# Nanobody variants against a DUF6471 protein

The target is a DUF6471 domain-containing protein from Pseudomonadota, and the sequence used here may be a single domain of it.

Target sequence: MNEQTWNQRATNLLKSQMVLAGMSYEELIQRLAAIGVDESYKGIANKINRGTFSFVFFMQCMKALGVNEIRL

The site is mostly helical surface with some adjoining loop, and the binder is a 121-residue nanobody.

Starting sequence: QWQLVESGGGLVQAGGSLRLSCTASGFTFSSAAMGWYRQTAGNEREWVAWISSSGFMNYADSVKGRFTISRDNAKNTVYLQMNSLKPEDTAVYYCAAIQFDRSSGAIKRYWGQGTPVTVSS

Predicted structure:
């Protein structure tokens, strides 16, 4: 499995949690800002779609979504 | 002009309860996330609890199970019910509003003046 495929898996995992929560980028940005993580719409969309976001960023998104466990 | 006015702070014994209120004006309250933050002398302001425009609630680990955030959109007011208070909860408590601005694609933050809370042993 090449690097691009792993990046797509990371993107798909984060997006699947957003879909399950009914979460738009706008609401995610607002929730991240509430815990001190500042993103613009363009910035967060690009970061998520590249699939190269940090594990810390992923954890911050899970906190904003209210997700406590994930099945891989 | 935006305004956030906190009330309900004061002196209380450990184990006691307080209810903070924050009344907003000058923006669309129902579209904003509302939060409570606290600061002790010499330290950075830390988030305590927040409630999204859709009603989703989140808490710092140090207050989970003891504090409850709620909002009343008809009154443009957010509340923080603080139970089982501890001396380490002593701080100035700030209300904040967070709005997503569609035209800029970014968020805006607004802060209240703060209400002091002292928890004595």
């Amino acid at each position: 499995m090449n690097e691009q495929t792993w990046n797509q898996r990371a993107t798909n995992l984060l997006k699947s949690q957003m879909v399950l929560a009914g979460m738009s980028y706008e609401e995610l940005i607002q929730r991240l800002a509430a815990i001190g993580v500042d993103e613009s719409y363009k910035g967060i969309a690009n970061k998520i779609n590249r699939g190269t976001f940090s594990f810390v960023f992923f954890m911050q998104c899970m906190k904003a979504l209210g997700v406590n466990e994930i099945r891989l | 002009q935006w305004q956030l006015v906190e009330s309900g702070g004061g002196l209380v014994q450990a184990g006691g309860s307080l209810r903070l209120s924050c009344t907003a004006s000058g923006f669309t309250f129902s579209s904003a996330a509302m939060g409570w933050y606290r600061q002790t002398a010499g330290n950075e302001r830390e988030w305590v609890a927040w409630i999204s425009s859709s009603g989703f609630m989140n808490y710092a680990d140090s207050v989970k199970g003891r504090f409850t955030i709620s909002r009343d959109n008809a009154k443009n007011t957010v509340y923080l019910q603080m139970n089982s208070l501890k001396p380490e909860d002593t701080a100035v408590y700030y209300c904040a509003a967070i709005q997503f601005d569609r035209s800029s694609g970014a968020i805006k933050r607004y802060w209240g003046q703060g209400t002091p809370v002292t928890v004595s042993s």

Numbering runs sequentially along each chain and follows no antibody scheme. In the starting model, the nanobody lies across the target's helical stretch from E26 to I35. CDR3 reaches toward target D38 and Y41, while CDR2 and the nearby framework face target K63 to G66. Every structure and binding effect here comes from computation, with nothing measured. Each step mutates the working design, meaning the best so far, and is compared with it.

## 1. N58D

Status of N58D: predicted affinity is about that of the starting design. In CDR2, N58 rests against target K63 and hydrogen-bonds to its backbone and side chain. Aspartate replaces these contacts with a salt bridge to the same lysine, apparently an even trade. The mutation is not kept.

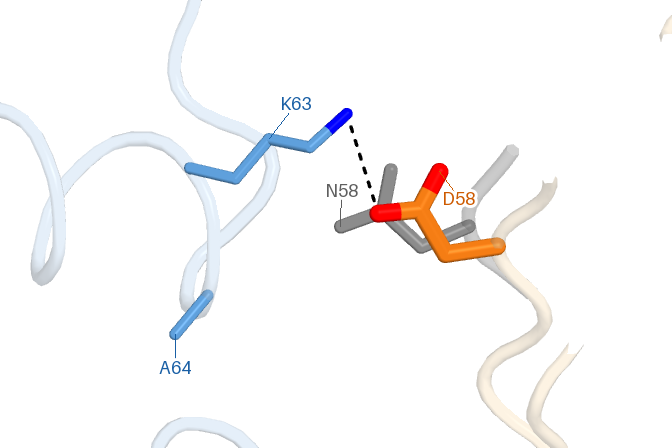
N58D beside target K63 and A64, with the old side chain in gray, the new one in orange and target residues in blue. In every panel, a dashed line is a polar contact in that particular model; the text goes by what most predictions agree on, which may be fewer bonds.

## 2. Y59R

For the Y59R variant, modelled affinity stays level. Y59 in CDR2 hydrogen-bonds to target K63 through its backbone, whereas arginine makes no lasting contact. Target Q30 also exchanges contact with binder A33 for contact with binder F100. The tyrosine seems dispensable, but the working design stays as it is.

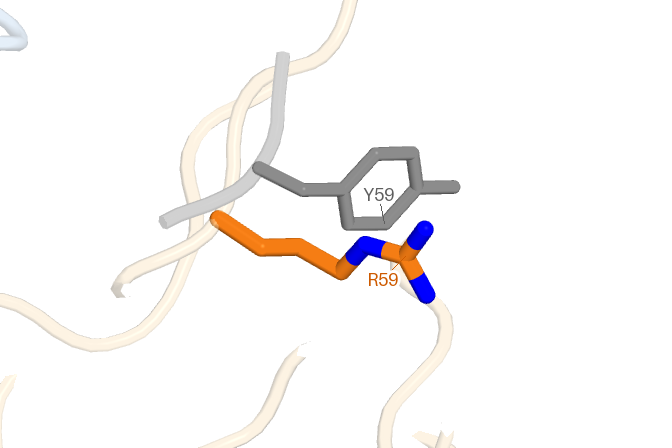
Y59R, with no target residue near enough to be drawn.

## 3. S54K/I107M

When S54K/I107M goes into the binder, predicted affinity falls sharply. Beforehand, S54 in CDR2 hydrogen-bonds to target E27, and I107 in CDR3 lies against target I29 and A33. The variant cannot be placed reliably, so its contacts are unknown. Either longer side chain may fit poorly, and the pair is dropped.

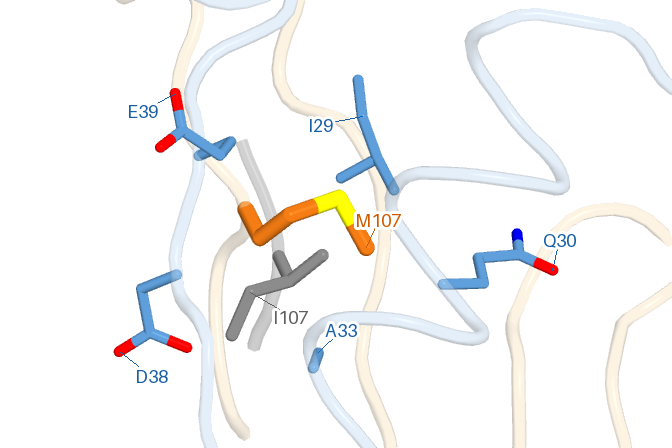
I107M with target I29, Q30, A33, D38 and E39.

## 4. A33T

The computed binding change for A33T is a large increase. The binder's A33, in CDR1, only rests against target Q30, while threonine adds a hydroxyl and hydrogen-bonds to it. Binder F100 gains a backbone hydrogen bond to that glutamine too. Binder W50 reaches target A64, and binder S52 moves its hydrogen bond from target E27 to R31. Better pairing of the polar glutamine plausibly drives the gain. A33T enters the working design.

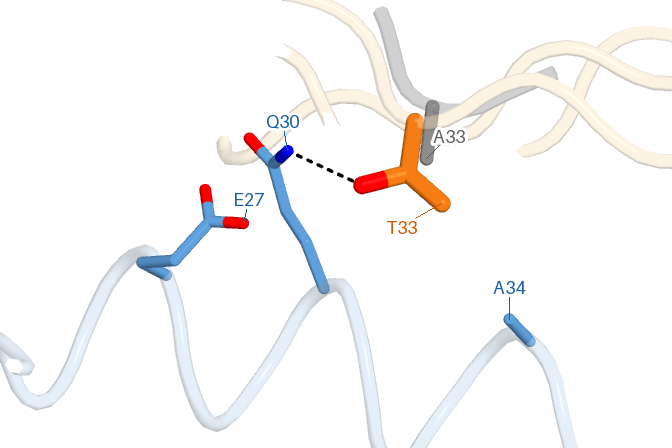
A33T with target E27, Q30 and A34.

## 5. I98Y/F100N

Expected effect on affinity of I98Y/F100N: strongly detrimental. In CDR3, I98 covers target Q30, A33 and A34, and F100 lies against target E26, I29, Q30 and Y41. The variant binds in a different orientation, with Y98 on target Q30 and R31 and N100 on target I35. Enlarging one hydrophobic side chain while making the other small and polar probably spoils the original fit, though their shares are unknown. Neither is kept.

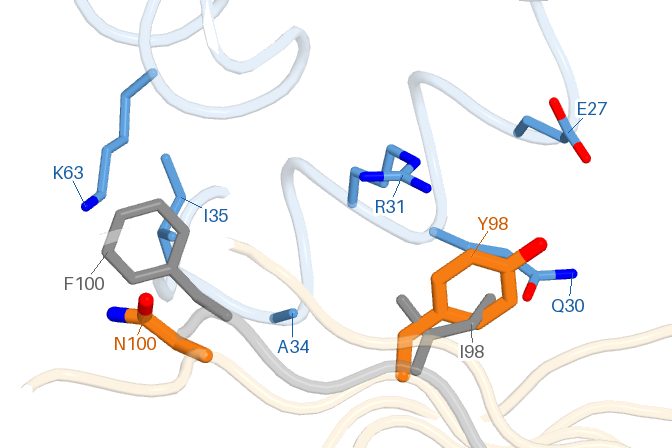
I98Y/F100N, with the old binder laid onto the new pose, near target E27, Q30, R31, A34, I35 and K63.

## 6. W50M

Status of W50M: predicted affinity improves over the working design. W50 in CDR2 touches target R31, A34, I35 and A64, and methionine keeps only R31 and A34. However, binder F56 now reaches target A64 and binder S54 hydrogen-bonds to target E27, while binder S52 loses its hydrogen bond to target R31. A slimmer, flexible side chain may let the rest of CDR2 settle more comfortably. W50M is carried forward with A33T.

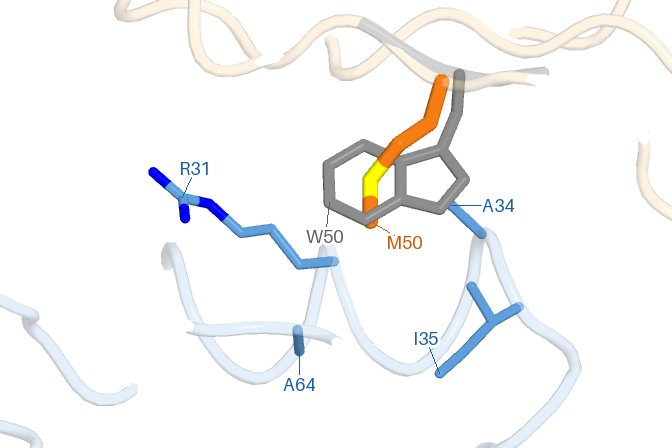
W50M with target R31, A34, I35 and A64.

## 7. S31A/S52R

For the S31A/S52R variant, computed affinity falls steeply. Binder position 31, in CDR1, loses its backbone hydrogen bond to target Q30. In CDR2, S52 hydrogen-bonds to target E27 and touches target R31. Arginine there forms a salt bridge with E27 and a hydrogen bond to Q30, but brings its positive charge close to R31.

Binder T33 and S54 lose their hydrogen bonds, and new contacts from binder W47 and D61 do not compensate. Crowding and repulsion are plausible causes, although S52R is not tested alone. The pair is dropped.

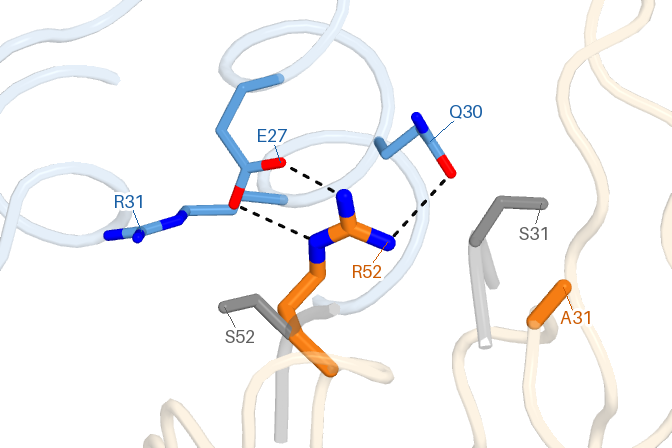
S31A/S52R with target E27, Q30 and R31.

## 8. M50W/I98T

With M50W/I98T in the binder, predicted affinity drops far below that of the working design. M50 had covered target R31 and A34, and I98 target Q30, A33 and A34, but the variant yields no dependable binding geometry. Restoring tryptophan makes this the step 4 design plus I98T, which implicates the threonine in the lost pose. A small polar side chain likely suits the target's alanines poorly. Neither mutation is kept.

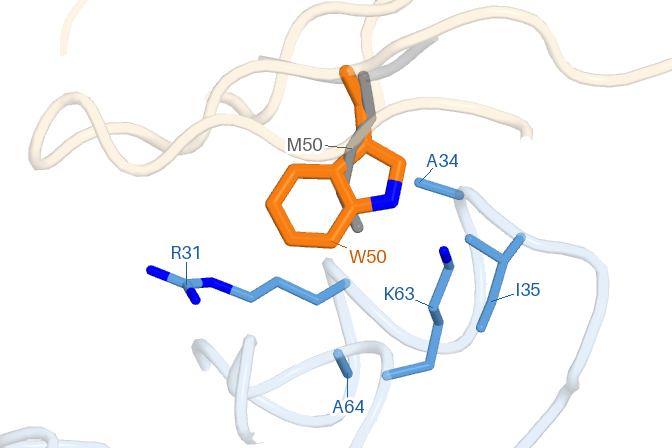
M50W with target R31, A34, I35, K63 and A64.

## 9. Q99L

The modelled binding change for Q99L is essentially none. Glutamine and leucine at this CDR3 position both only graze target Q30, so the added hydrophobic character has little to act on. The working design keeps Q99.

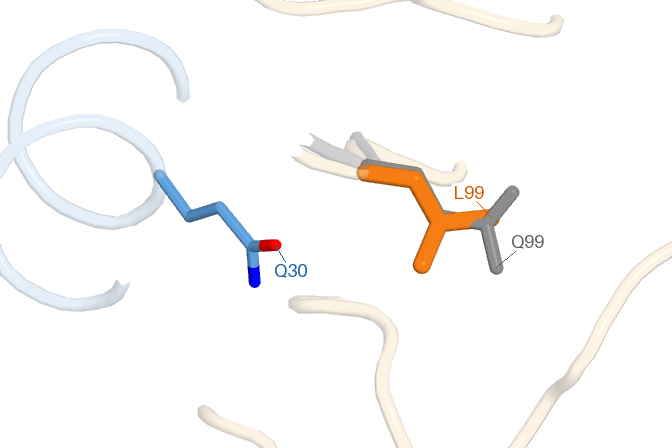
Q99L with target Q30.

## 10. F56S/R102H

Predicted effect on affinity of F56S/R102H: strongly detrimental. In CDR2, the F56 ring spans target R31, A64, L65 and G66, whereas serine hardly reaches R31. In CDR3, histidine replaces the packing and salt bridge between R102 and target E26 with a hydrogen bond. Binder M50 gains contact with target A64 and binder S52 a hydrogen bond to target R31, evidently too little to compensate. Either mutation could contribute, and both are discarded.

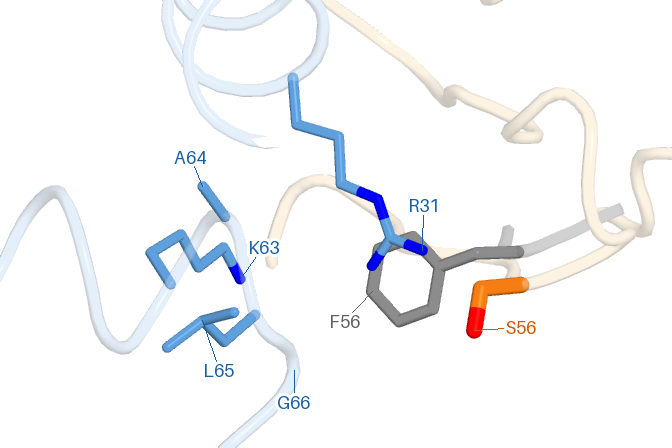
F56S with target R31, K63, A64, L65 and G66.

## 11. I98V

Status of I98V: computed affinity is diminished. Valine touches the same target residues as isoleucine, namely Q30, A33 and A34. Binder S54 loses its hydrogen bond to target E27, while binder T33, Y37 and W47 gain contacts around target A34 and G36. These changes do not clearly explain the loss, though a side chain shorter by one carbon may fill the space less well. I98 stays.

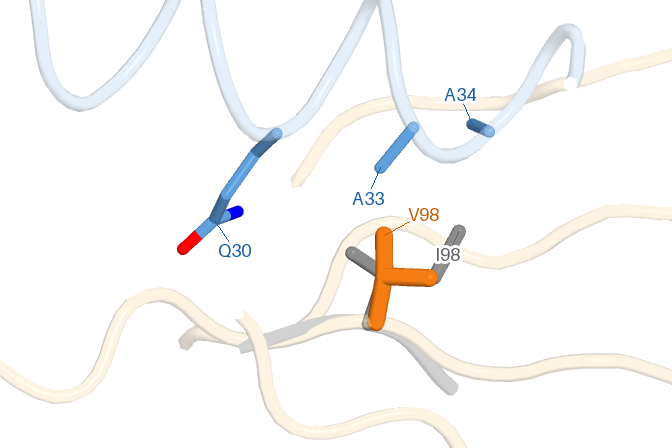
I98V with target Q30, A33 and A34.

## 12. Q99Y

For the Q99Y variant, expected affinity falls. Like glutamine, tyrosine only brushes target Q30, but contacts change further along CDR3. Binder G105 loses its backbone pairing with target Y41, and binder I107 shifts from target A33 to Q30. Since leucine is tolerated here, the larger ring may be disturbing the loop's shape. Q99Y is set aside.

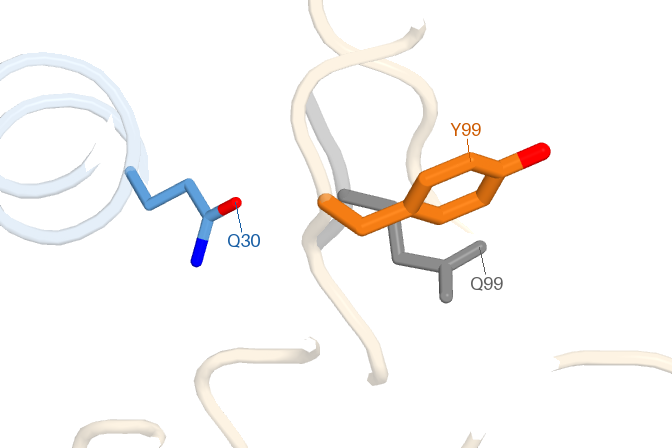
Q99Y with target Q30.

## 13. R102K

When R102K goes into the binder, predicted affinity holds. Arginine lies against target E26 and forms a salt bridge with it, while lysine makes no persistent contact. That bridge therefore seems to be worth little, perhaps because water competes for it. This hints that F56S is the costlier half of step 10, without proving it. The working design retains R102.

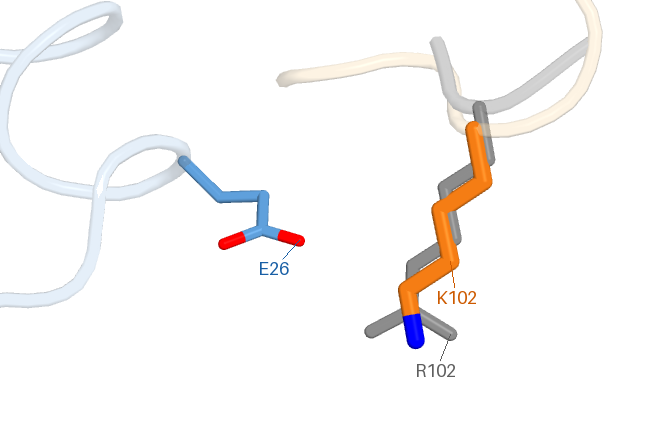
R102K with target E26.

## 14. N58Q

The computed binding change for N58Q is negligible. The longer amide still rests on target K63 and hydrogen-bonds to its backbone. Binder D61 gains a salt bridge to that lysine, and binder S54 loses its hydrogen bond to target E27. Either amide appears to serve, and N58Q is not adopted.

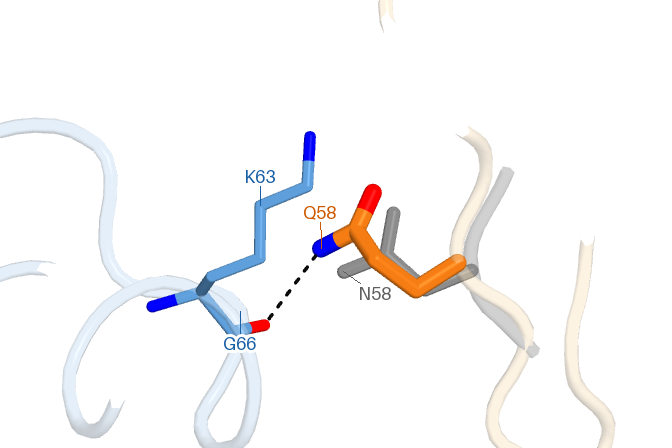
N58Q with target K63 and G66.

## 15. R109Q

Modelled effect on affinity of R109Q: strongly detrimental. R109 in CDR3 forms a salt bridge with target D38 and a hydrogen bond to the backbone of target A33. Glutamine, shorter and neutral, loses both and only skims the alanine. Unlike the arginine at binder position 102, this one appears to anchor the loop through its reach and charge. R109 stays.

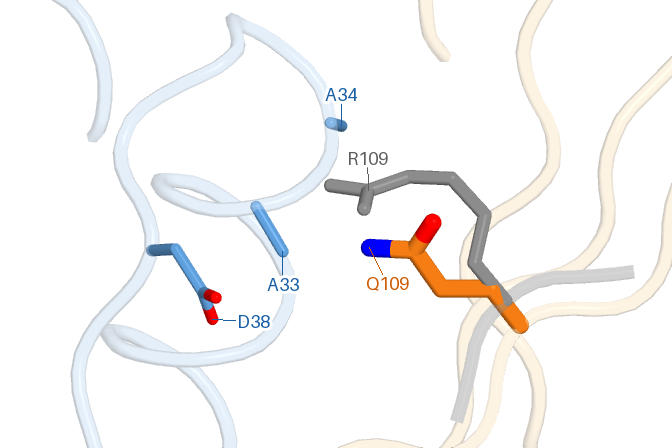
R109Q with target A33, A34 and D38.

## 16. N58D/A106G

Status of N58D/A106G: predicted affinity improves over the working design. D58 exchanges asparagine's packing and backbone hydrogen bond at target K63 for a salt bridge. In CDR3, position 106 has only marginal contact with target S40 as either alanine or glycine.

N58D alone is neutral in step 1, on an earlier background, and A106G is never tested alone. The gain could reflect glycine's backbone freedom, the salt bridge in its new setting, or both. Both mutations enter the working design.

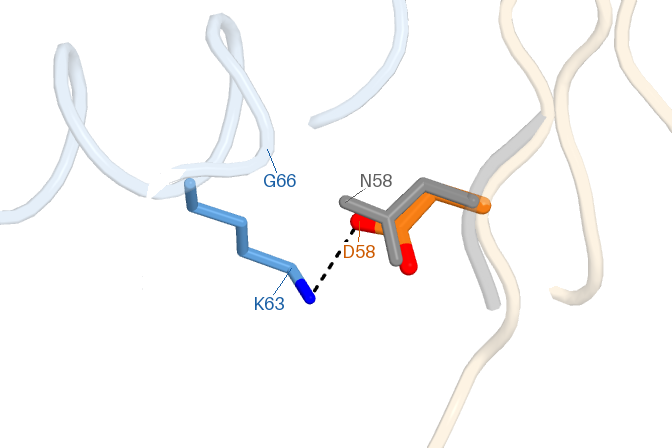
N58D with target K63 and G66.

## 17. T33N/I107W

For the T33N/I107W variant, computed affinity falls sharply. In the working design, T33 hydrogen-bonds to target Q30 and I107 sits against target A33. No trustworthy pose emerges for the variant. Asparagine may miss the threonine's bonding geometry, or tryptophan may be too bulky, but there are no contacts to settle the question. The pair is dropped.

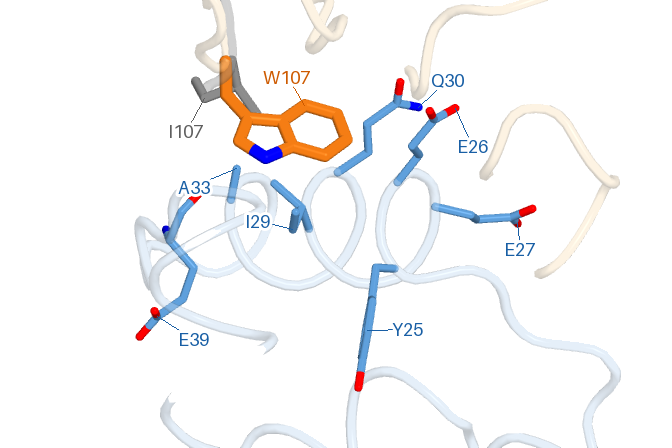
I107W, with the variant laid onto the earlier design's pose, near target residues including E26, I29, Q30 and A33.

## The resulting design

The highest-ranked variant is that of step 16, A33T/W50M/N58D/A106G relative to the start. It is predicted to bind far better than the starting design, and its interface is modelled with confidence.

Final sequence: QWQLVESGGGLVQAGGSLRLSCTASGFTFSSATMGWYRQTAGNEREWVAMISSSGFMDYADSVKGRFTISRDNAKNTVYLQMNSLKPEDTAVYYCAAIQFDRSSGGIKRYWGQGTPVTVSS

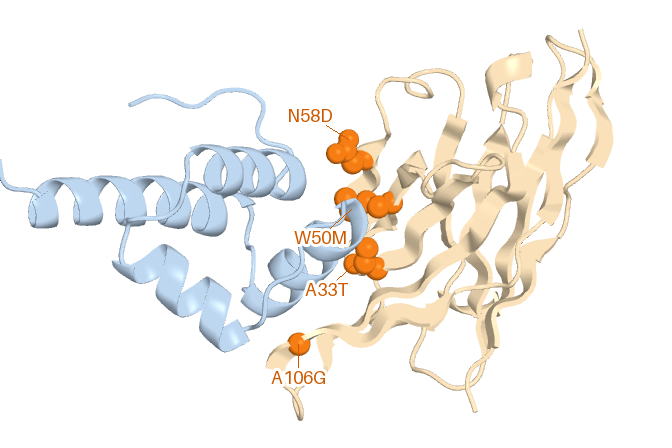
The final complex, with the target in pale blue, the binder in pale orange and the side chains that differ from the start as orange spheres.

## What this target wants from a binder

The predictions favor hydrophobic cover over target I29, A33 and A34, combined with hydrogen bonds to target Q30. Threonine at binder position 33 supplies such a bond, alongside the backbones of binder S31 and F100. Isoleucine is preferred at binder position 98, where even valine costs predicted affinity. Binder F100 and I107 extend the cover, though both are changed only in pairs. Binder R109, reaching target D38, is the charged residue with the clearest support.

In CDR2, the models favor methionine over tryptophan at position 50. Paired mutations also suggest keeping small polar residues at 52 and 54, next to target E27 and R31, and an aromatic ring at 56, against target A64 to G66. Binder position 58 accepts an amide or an acid facing target K63, and the top design combines aspartate there with glycine at 106.

Binder Y59R, Q99L and R102K make little predicted difference. The predictions argue against a bulky ring at 99, the loss of arginine at 109 and, less certainly, polar replacements at 56, 98 and 100, long positive side chains at 52 and 54, or extra bulk at 107.